Substitutions in a nanobody against an Actinoallomurus STAS domain-containing protein

Target, the STAS domain-containing protein: MVKDLDVDVTDVSGPIAVLTVKGELNLYTSGGFRTAVRGAGGHGHPHLILDVSGVPFCDSSGLSALIMLHRWAGEAGGSFTLAAVPDRMARLLQMSGVDQTIPIQPTVREALERHPHRGDRTSAPQG

Starting nanobody binder (numbered sequentially): EVQLAESGGGLVEPGGSLRLSCAASGRILRIFLFGWGRQAPGKQRELVATISEDGNTKYVDSVKGRFTISRDNAKNTVYLQMNSLKPEDTAVYYCNAELQLTPRRWRNSWGQGTQVTVSS

The predicted pose of the binder on its target:
């Protein structure tokens, strides 16, 4: 039975949104996954960090979705970074060469701290 | 809490028709897309029809002209009208939905399935 895939906006820091993904990235989930990520990134948060610590499996369809999202984000003037990549997924990214194209950070914290747009603001300051 | 409940499966002769229904229940803000997948014994699941919020439909070639997907947004329900059924259409049919659950949470979810059997 194909399991559900969840995408949750778990943090927002100015123009940066952190999305937590849980479930498998495969032929059956990759279309919906792309839709969810684009939806979260299309409203004031062009810079996306994907926490994929909850993604135990990714096949070629999942890989294609990641490539397409990275290209889409860059074309929209934003960015796309993976964080907390599980070992199995990391080997797939390495074998395909995708790790040379899509930025990868060990943790969400490091992805946020090292982000070129950290500290940028997209909303009015609070007093 | 969010559930997709399929109904309308059964046994039908070749050339016959069935209408599947799937109701989405629970706390749902929005349903971007409904779809129907099917899984025959010993085969991988295939997504055979989808329908967007705006009513745009897509079908795999094997069902074009025979199956019609529709949705009732007021009832959060999707339908699959299956005409001219063939033995090759025998499968468990699963409802699929791309859901907005909260402003911050999205889910791709599947139902538990309903059996369709096309046999003499």
């Amino acid at each position: 039975m194909v399991k559900d895939l969840d995408v949750d906006v778990t943090d927002v820091s100015g123009p940066i949104a952190v999305l937590t993904v849980k479930g498998e990235l495969n032929l059956y989930t990759s279309g919906g996954f792309r839709t969810a990520v684009r939806g979260a990134g299309g409203h004031g948060h062009p810079h996306l960090i994907l926490d994929v610590s909850g993604v135990p499996f990714c096949d070629s369809s999942g890989l294609s979705a990641l490539i397409m999202l990275h290209r889409w984000a860059g074309e929209a003037g934003g960015s796309f970074t993976l964080a907390a990549v599980p070992d199995r997924m990391a080997r797939l990214l390495q074998m395909s060469g995708v790790d040379q194209t899509i930025p990868i950070q060990p943790t969400v914290r490091e992805a946020l701290e090292r982000h070129p747009h950290r500290g940028d603001r997209t909303s009015a300051p609070q007093g | 809490e969010v559930q997709l409940a399929e109904s309308g499966g059964g046994l039908v002769e070749p050339g016959g028709s069935l209408r599947l229904s799937c109701a989405a229940s629970g706390r749902i803000l929005r349903i971007f897309l409904f779809g129907w997948g099917r899984q025959a014994p010993g085969k991988q699941r295939e997504l055979v029809a989808t329908i967007s919020e705006d009513g745009n439909t897509k079908y795999v070639d094997s069902v074009k002209g025979r199956f019609t997907i529709s949705r009732d947004n007021a009832k959060n329900t999707v339908y699959l009208q299956m005409n001219s059924l063939k033995p090759e259409d025998t499968a468990v049919y699963y409802c699929n939905a791309e859901l907005q659950l909260t402003p911050r949470r999205w889910r791709n979810s599947w139902g538990q399935g309903t059996q369709v059997t096309v046999s003499s």

All structures and binding outcomes were computed predictions, and none was measured.

(1) Swapped into the starting binder, R105E/R107E/S109D severely impaired predicted binding. In the binder's CDR3, Arg105 and Arg107 had formed salt bridges with target Asp6, and Ser109 had hydrogen-bonded to target Asp4. The variant could not be placed reliably, probably because three new carboxylates would face an acidic stretch of the target.

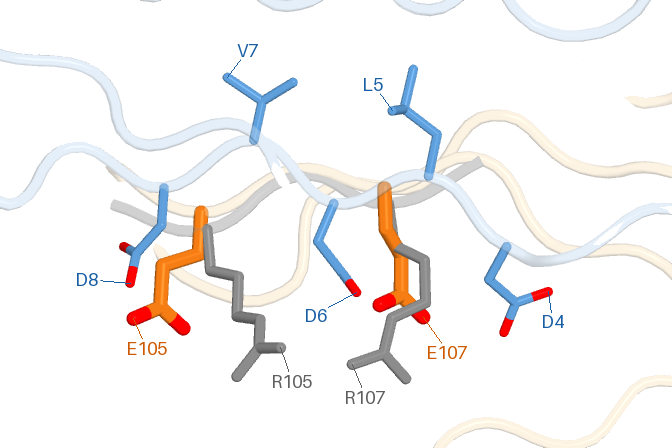
R107E and R105E overlaid on the earlier pose, with old side chains gray, new ones orange and target Asp4 to Asp8 blue. These views use one predicted model apiece and draw its polar contacts as dashes; some don't hold up in repeat predictions, and the text doesn't count them.

(2) Predicted binding by the R104D/R105Q/S109I design fell far behind that of the incumbent, still the starting binder. Binder Arg104 had paired backbones with target Val9, while Arg105 and Ser109 had engaged target aspartates. No dependable complex emerged. Losing two positive charges and adding a negative one plausibly spoiled the electrostatic match.

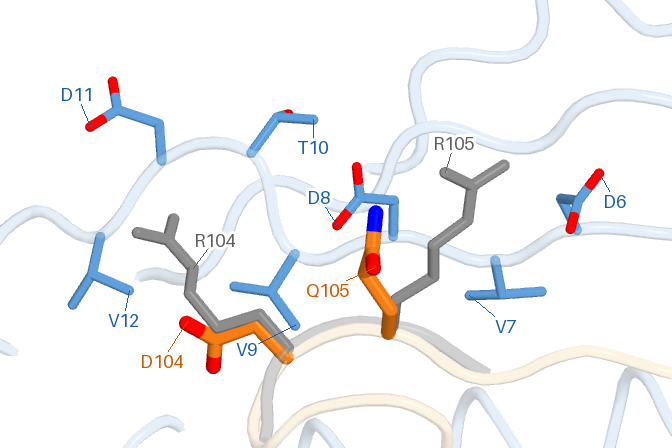
R104D and R105Q overlaid on the earlier pose, beside target Asp6 to Val12.

(3) Against the incumbent, R104P/R105I/R107E lost heavily on predicted affinity. Both binder arginines that had bridged to target Asp6 were gone, and the binding mode became uncertain. Proline, lacking an amide hydrogen, might also have disturbed backbone pairing with target Val9, although the effects could not be separated.

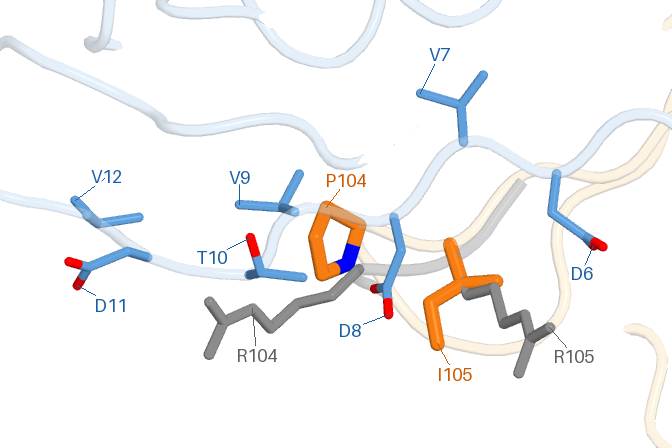
R104P and R105I overlaid on the earlier pose, near target Asp6, Asp8 and Val9.

(4) The computed change in binding for N108F was a large increase. Binder Phe108 kept the backbone hydrogen bond that asparagine had made with target Leu5 and added packing against target Thr29 and Gly32. Glycine has no side chain, so the ring probably found room to lie close to the helix. Elsewhere, binder Glu98 gained a hydrogen bond to target Thr35, and binder Trp106 exchanged packing on target Val7 and Gly32 for Gly39 and Ala40. This design became the incumbent.

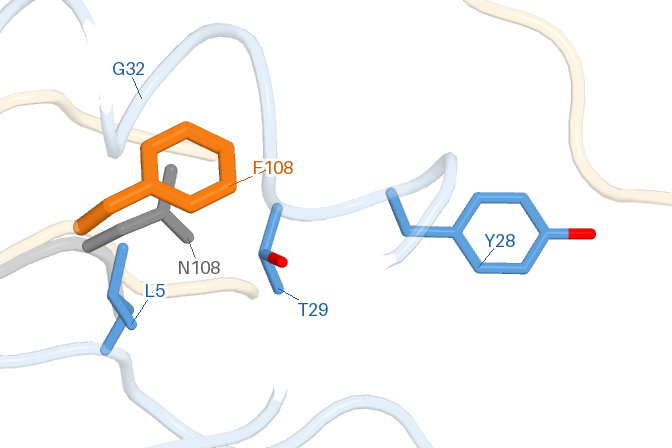
N108F with target Leu5, Tyr28, Thr29 and Gly32.

(5) Introduced into this incumbent, E98Y was a major setback for predicted binding. Binder Glu98 had touched target Gly32 and Thr35 and hydrogen-bonded to the latter. Tyrosine stayed against Gly32 and bonded to the backbone of target Tyr28, but gave up Thr35, suggesting that the large ring fitted this part of the helix poorly.

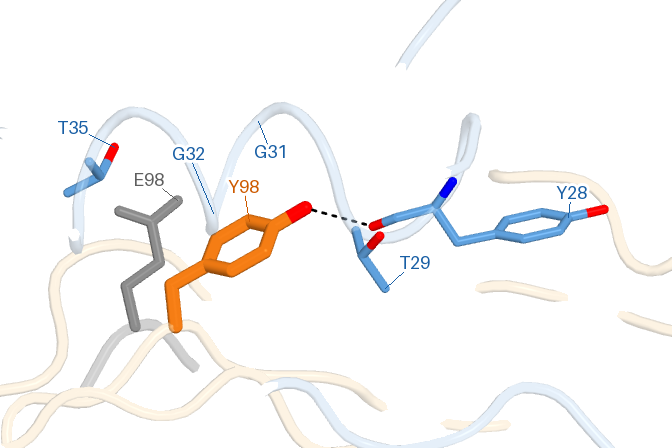
E98Y with target Tyr28, Gly32 and Thr35.

(6) With L33F/E98L/P103R present, the binder's modelled hold on the target tightened. In CDR1, Phe33 reached target Thr35, whereas leucine had made no lasting contact. Binder Leu98 traded the glutamate's hydrogen bond for nonpolar packing across target Thr35 and Ala36, and binder position 103 had no stable contact before or after. Better coverage of the helix's methyl groups was a plausible cause, but no single substitution could be credited. All three were carried forward.

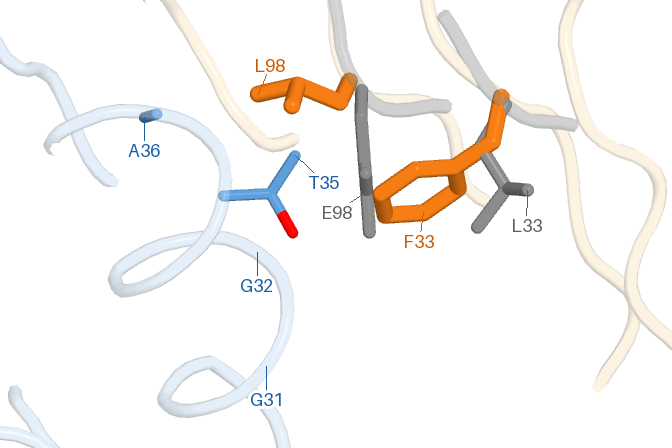
E98L and L33F with target Gly31, Gly32, Thr35 and Ala36.

(7) Placed in the new incumbent, L98K sharply weakened predicted binding. Binder Lys98 still met target Thr35 but no longer Ala36, and binder Phe33 lost its own contact with Thr35. A flexible, charged side chain appeared ill suited to the small nonpolar patch that leucine had covered.

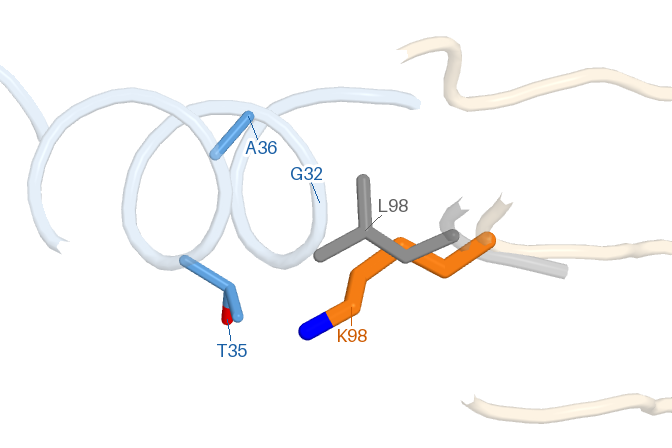
L98K with target Gly32, Thr35 and Ala36.

(8) Modelled binding by R107G/F108I/S109L trailed the incumbent's by a wide margin. Binder Gly107 only grazed the target, without arginine's salt bridges to target Asp4 and Asp6. Binder Ile108 kept its backbone bond but packed against target Leu5 in place of Thr29, and binder Leu109 replaced a hydrogen bond to target Asp4 with packing against Lys3. The new contacts apparently did not repay the losses.

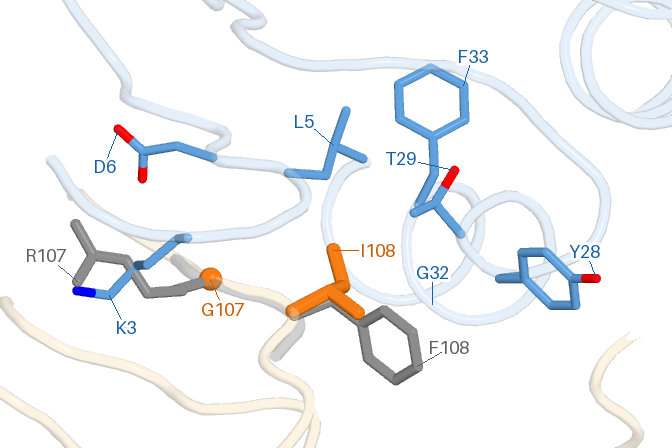
F108I and R107G with target Leu5, Asp6, Thr29 and Gly32.

(9) Compared with the incumbent, R107T lost substantially on computed affinity. Binder Thr107 hydrogen-bonded to target Asp6 and the backbone of Leu5, but could not reproduce the salt bridges to Asp4 and Asp6. This isolated substitution suggested that a short, neutral hydrogen bonder could not replace arginine's reach and charge.

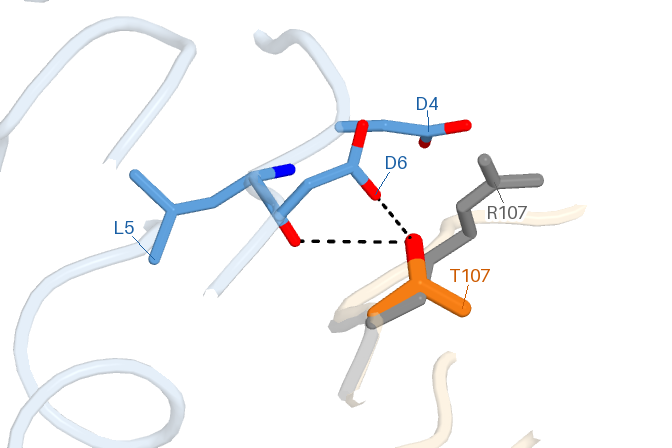
R107T with target Asp4, Leu5 and Asp6.

(10) For L98F/F108L/S109Y, the predicted change in binding was a large decrease. Binder Phe98 contacted target Gly32 instead of Ala36, binder Leu108 left Gly32 for target Leu5, and binder Tyr109 lost serine's hydrogen bond to target Asp4. The placement of ring and leucine may have mattered more than overall hydrophobicity, though the lost bond could also have contributed.

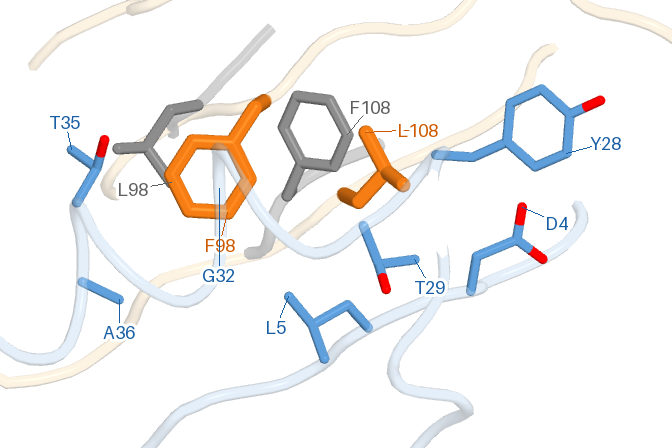
F108L and L98F with target Leu5, Thr29, Gly32, Thr35 and Ala36.

(11) Introduced together, F33L/L98R/R107K set predicted binding back considerably. Binder Leu33 lost touch with target Thr35, while binder Arg98 hydrogen-bonded to that residue but left Ala36. Binder Trp110 also disengaged from target Tyr28. Because binder Lys107 preserved the salt bridges to target Asp4 and Asp6, lost packing seemed the likelier cause.

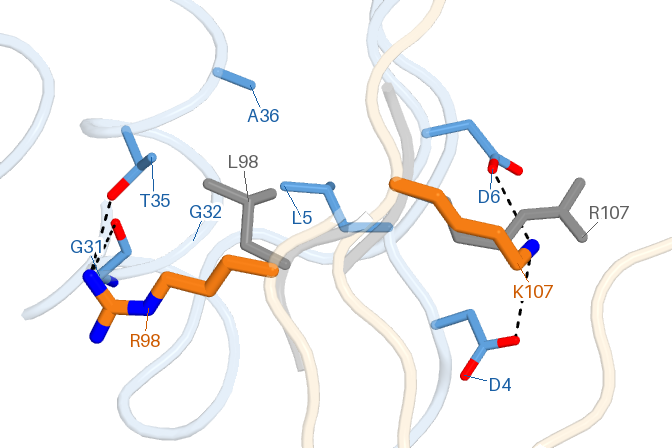
R107K and L98R with target Asp4, Asp6, Gly32 and Thr35.

(12) With L98N/R104G/R105N in place, the binder's expected grip loosened greatly, and no convincing bound arrangement was found. In the incumbent, binder Leu98 had covered the target helix, Arg104 had lain against target Val9, and Arg105 had formed a salt bridge with target Asp8. Reduced nonpolar surface, lost charge and a more flexible loop could each have played a part.

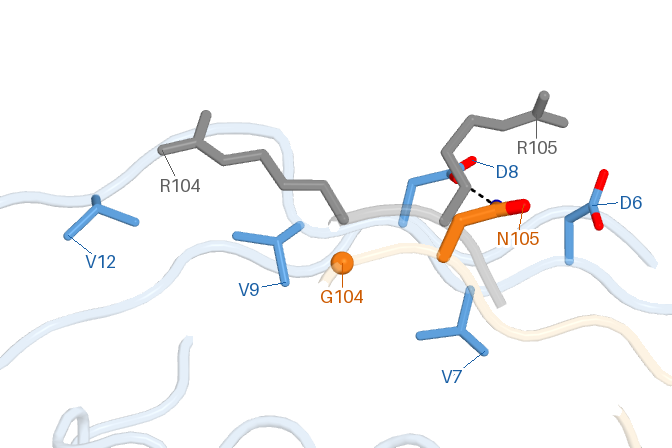
R104G and R105N with target Asp6, Asp8 and Val9.

(13) Swapped into the incumbent, L98I strongly impaired predicted binding. Binder Ile98 rested on target Gly32 and Thr35 rather than Thr35 and Ala36, with no contact changes elsewhere. Since the two side chains are isomers, shape was the likely explanation: branching nearer the backbone may have kept isoleucine from reaching Ala36.

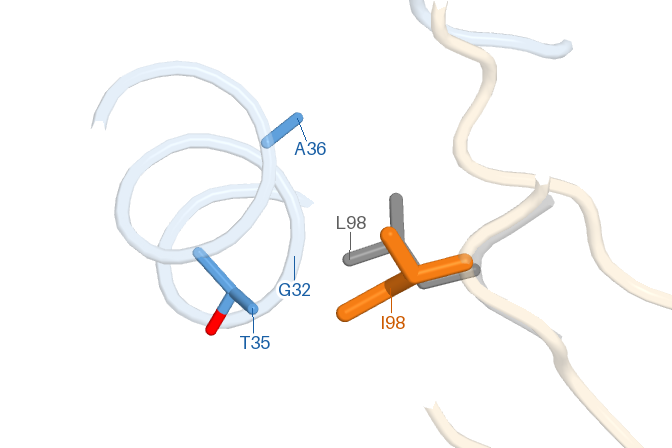
L98I with target Gly32, Thr35 and Ala36.

(14) Computed binding by F33Y/L98E/R107K lagged far behind the incumbent's, and the binder's position on the target was unresolved. Binder Phe33 and Leu98 had both packed against target Thr35, so an added hydroxyl and carboxylate may have made that patch too polar. Binder Lys107 had retained its salt bridges in design 11, but a cost there could not be excluded.

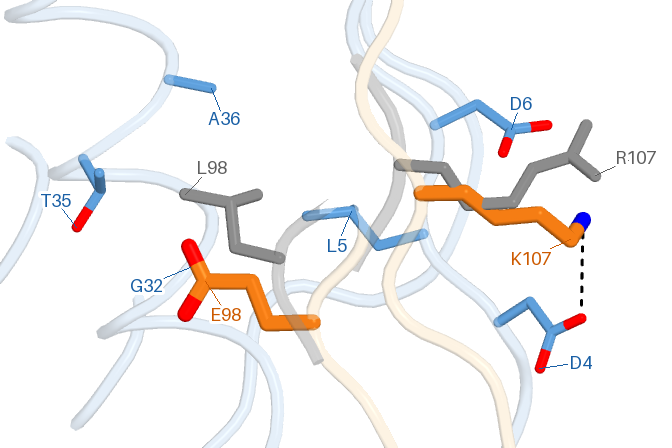
R107K and L98E with target Asp4, Asp6, Thr35 and Ala36.

(15) Against the incumbent, F33S/R104K/R107V lost badly on predicted affinity. Binder Ser33 did not maintain the contact with target Thr35, and binder Val107 touched target Asp6 but could form no salt bridges. Binder Lys104 kept arginine's interactions with target Val9, making the other two substitutions the more probable causes.

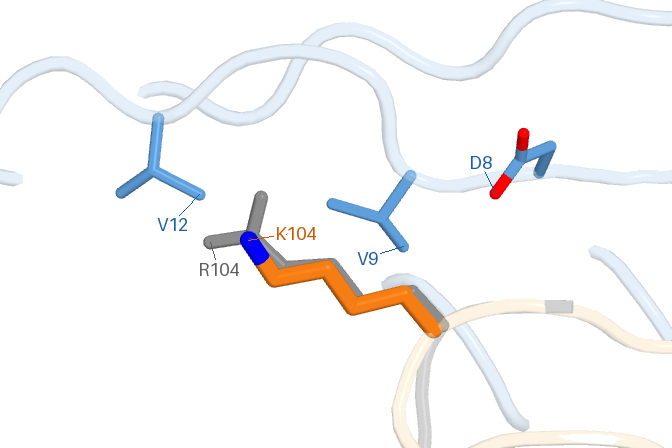
R104K with target Asp8, Val9 and Val12.

(16) The predicted effect of F32D/S52D/Q100R on binding was an increase. These binder positions, in CDR1, CDR2 and CDR3 respectively, made no persistent target contact before or after. Binder Phe33 gained packing against target Gly32, as did binder Arg107 against target Asp6. The benefit may have been indirect, since contacts at the substituted sites did not explain it. This design became the incumbent.

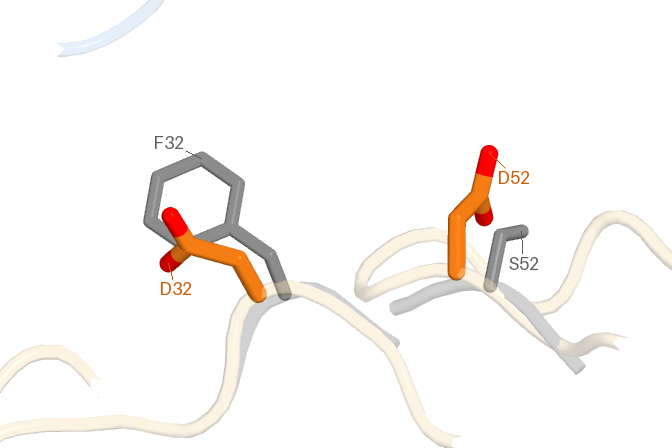
F32D and S52D, with no target residue near enough to be drawn.

(17) Introduced into that incumbent, F33L/L98I/R107I was a severe setback for modelled binding. Binder Leu33 lost the ring's contacts with target Gly32 and Thr35, binder Ile98 again missed target Ala36, and binder Ile107 lay against target Asp6 without the former salt bridges. The losses resembled those in designs 9 and 13.

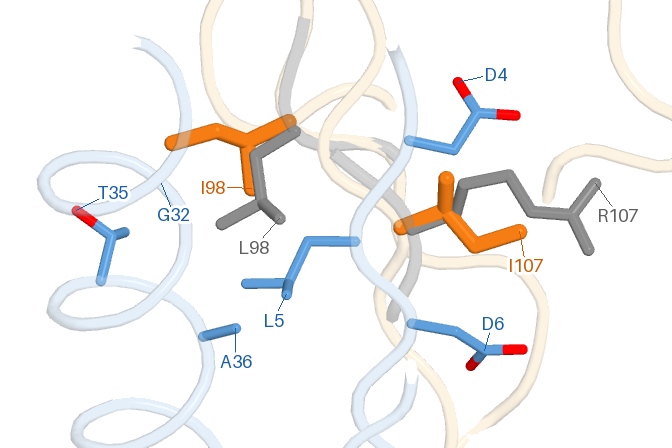
R107I and L98I with target Asp4, Asp6, Gly32, Thr35 and Ala36.

(18) With R104K present, the binder's predicted hold stayed about the same, and the incumbent was retained. Like arginine, binder Lys104 paired backbones with target Val9 and packed against it. Neither interaction requires a guanidinium group, which probably explained the tolerance.

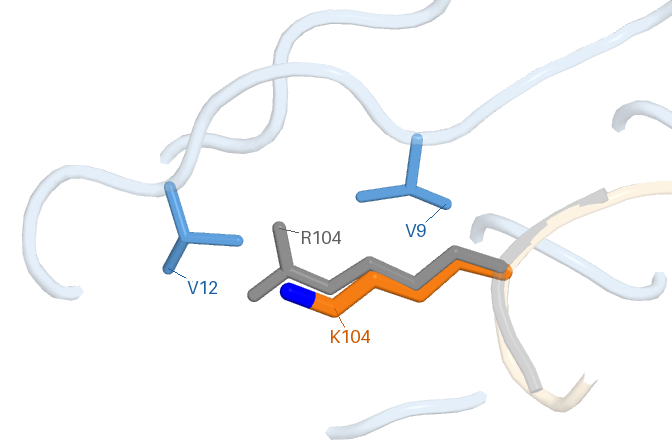
R104K with target Val9 and Val12.

Design 16 was the best overall. It carried F32D/L33F/S52D/E98L/Q100R/P103R/N108F, had a confidently modelled interface and was predicted to bind far better than the starting nanobody.

Final sequence: EVQLAESGGGLVEPGGSLRLSCAASGRILRIDFFGWGRQAPGKQRELVATIDEDGNTKYVDSVKGRFTISRDNAKNTVYLQMNSLKPEDTAVYYCNALLRLTRRRWRFSWGQGTQVTVSS

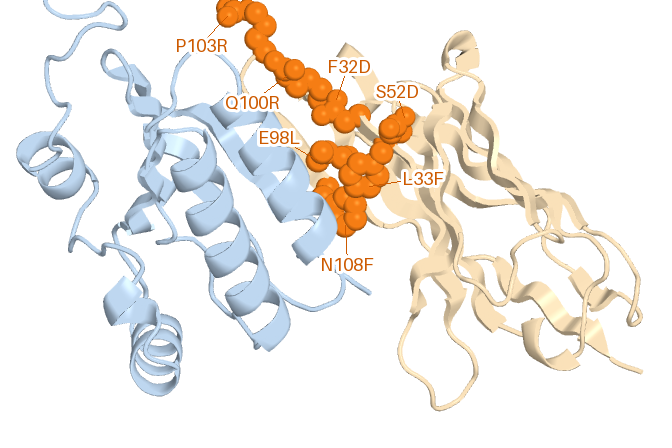
The final complex, with the target pale blue, the binder pale orange and side chains that differ from the start as orange spheres.

Overall, the predictions favored a CDR3 running along the target's N-terminal strand, with the backbones of binder residues 104, 106 and 108 bonded to target Val9, Val7 and Leu5. The nearby target aspartates called for basic or polar partners: binder Arg107 bridged Asp4 and Asp6, Arg105 lay against Asp8, and Ser109 hydrogen-bonded to Asp4. Binder position 104 accepted arginine or lysine.

Along the target's helix and the loop before it, the predictions favored closely fitted nonpolar side chains. The clearest cases were binder Phe108 over target Thr29 and Gly32, and binder Leu98 over target Thr35 and Ala36. Binder Phe33 joined this patch but was never varied alone. Binder Trp106 against the helix, and framework Arg45 and Trp110 against target Tyr28, completed the interface and were never substituted. The predictions argued against acidic residues facing the target's aspartates, short neutral residues at binder position 107, and replacing binder Leu98, even with isoleucine.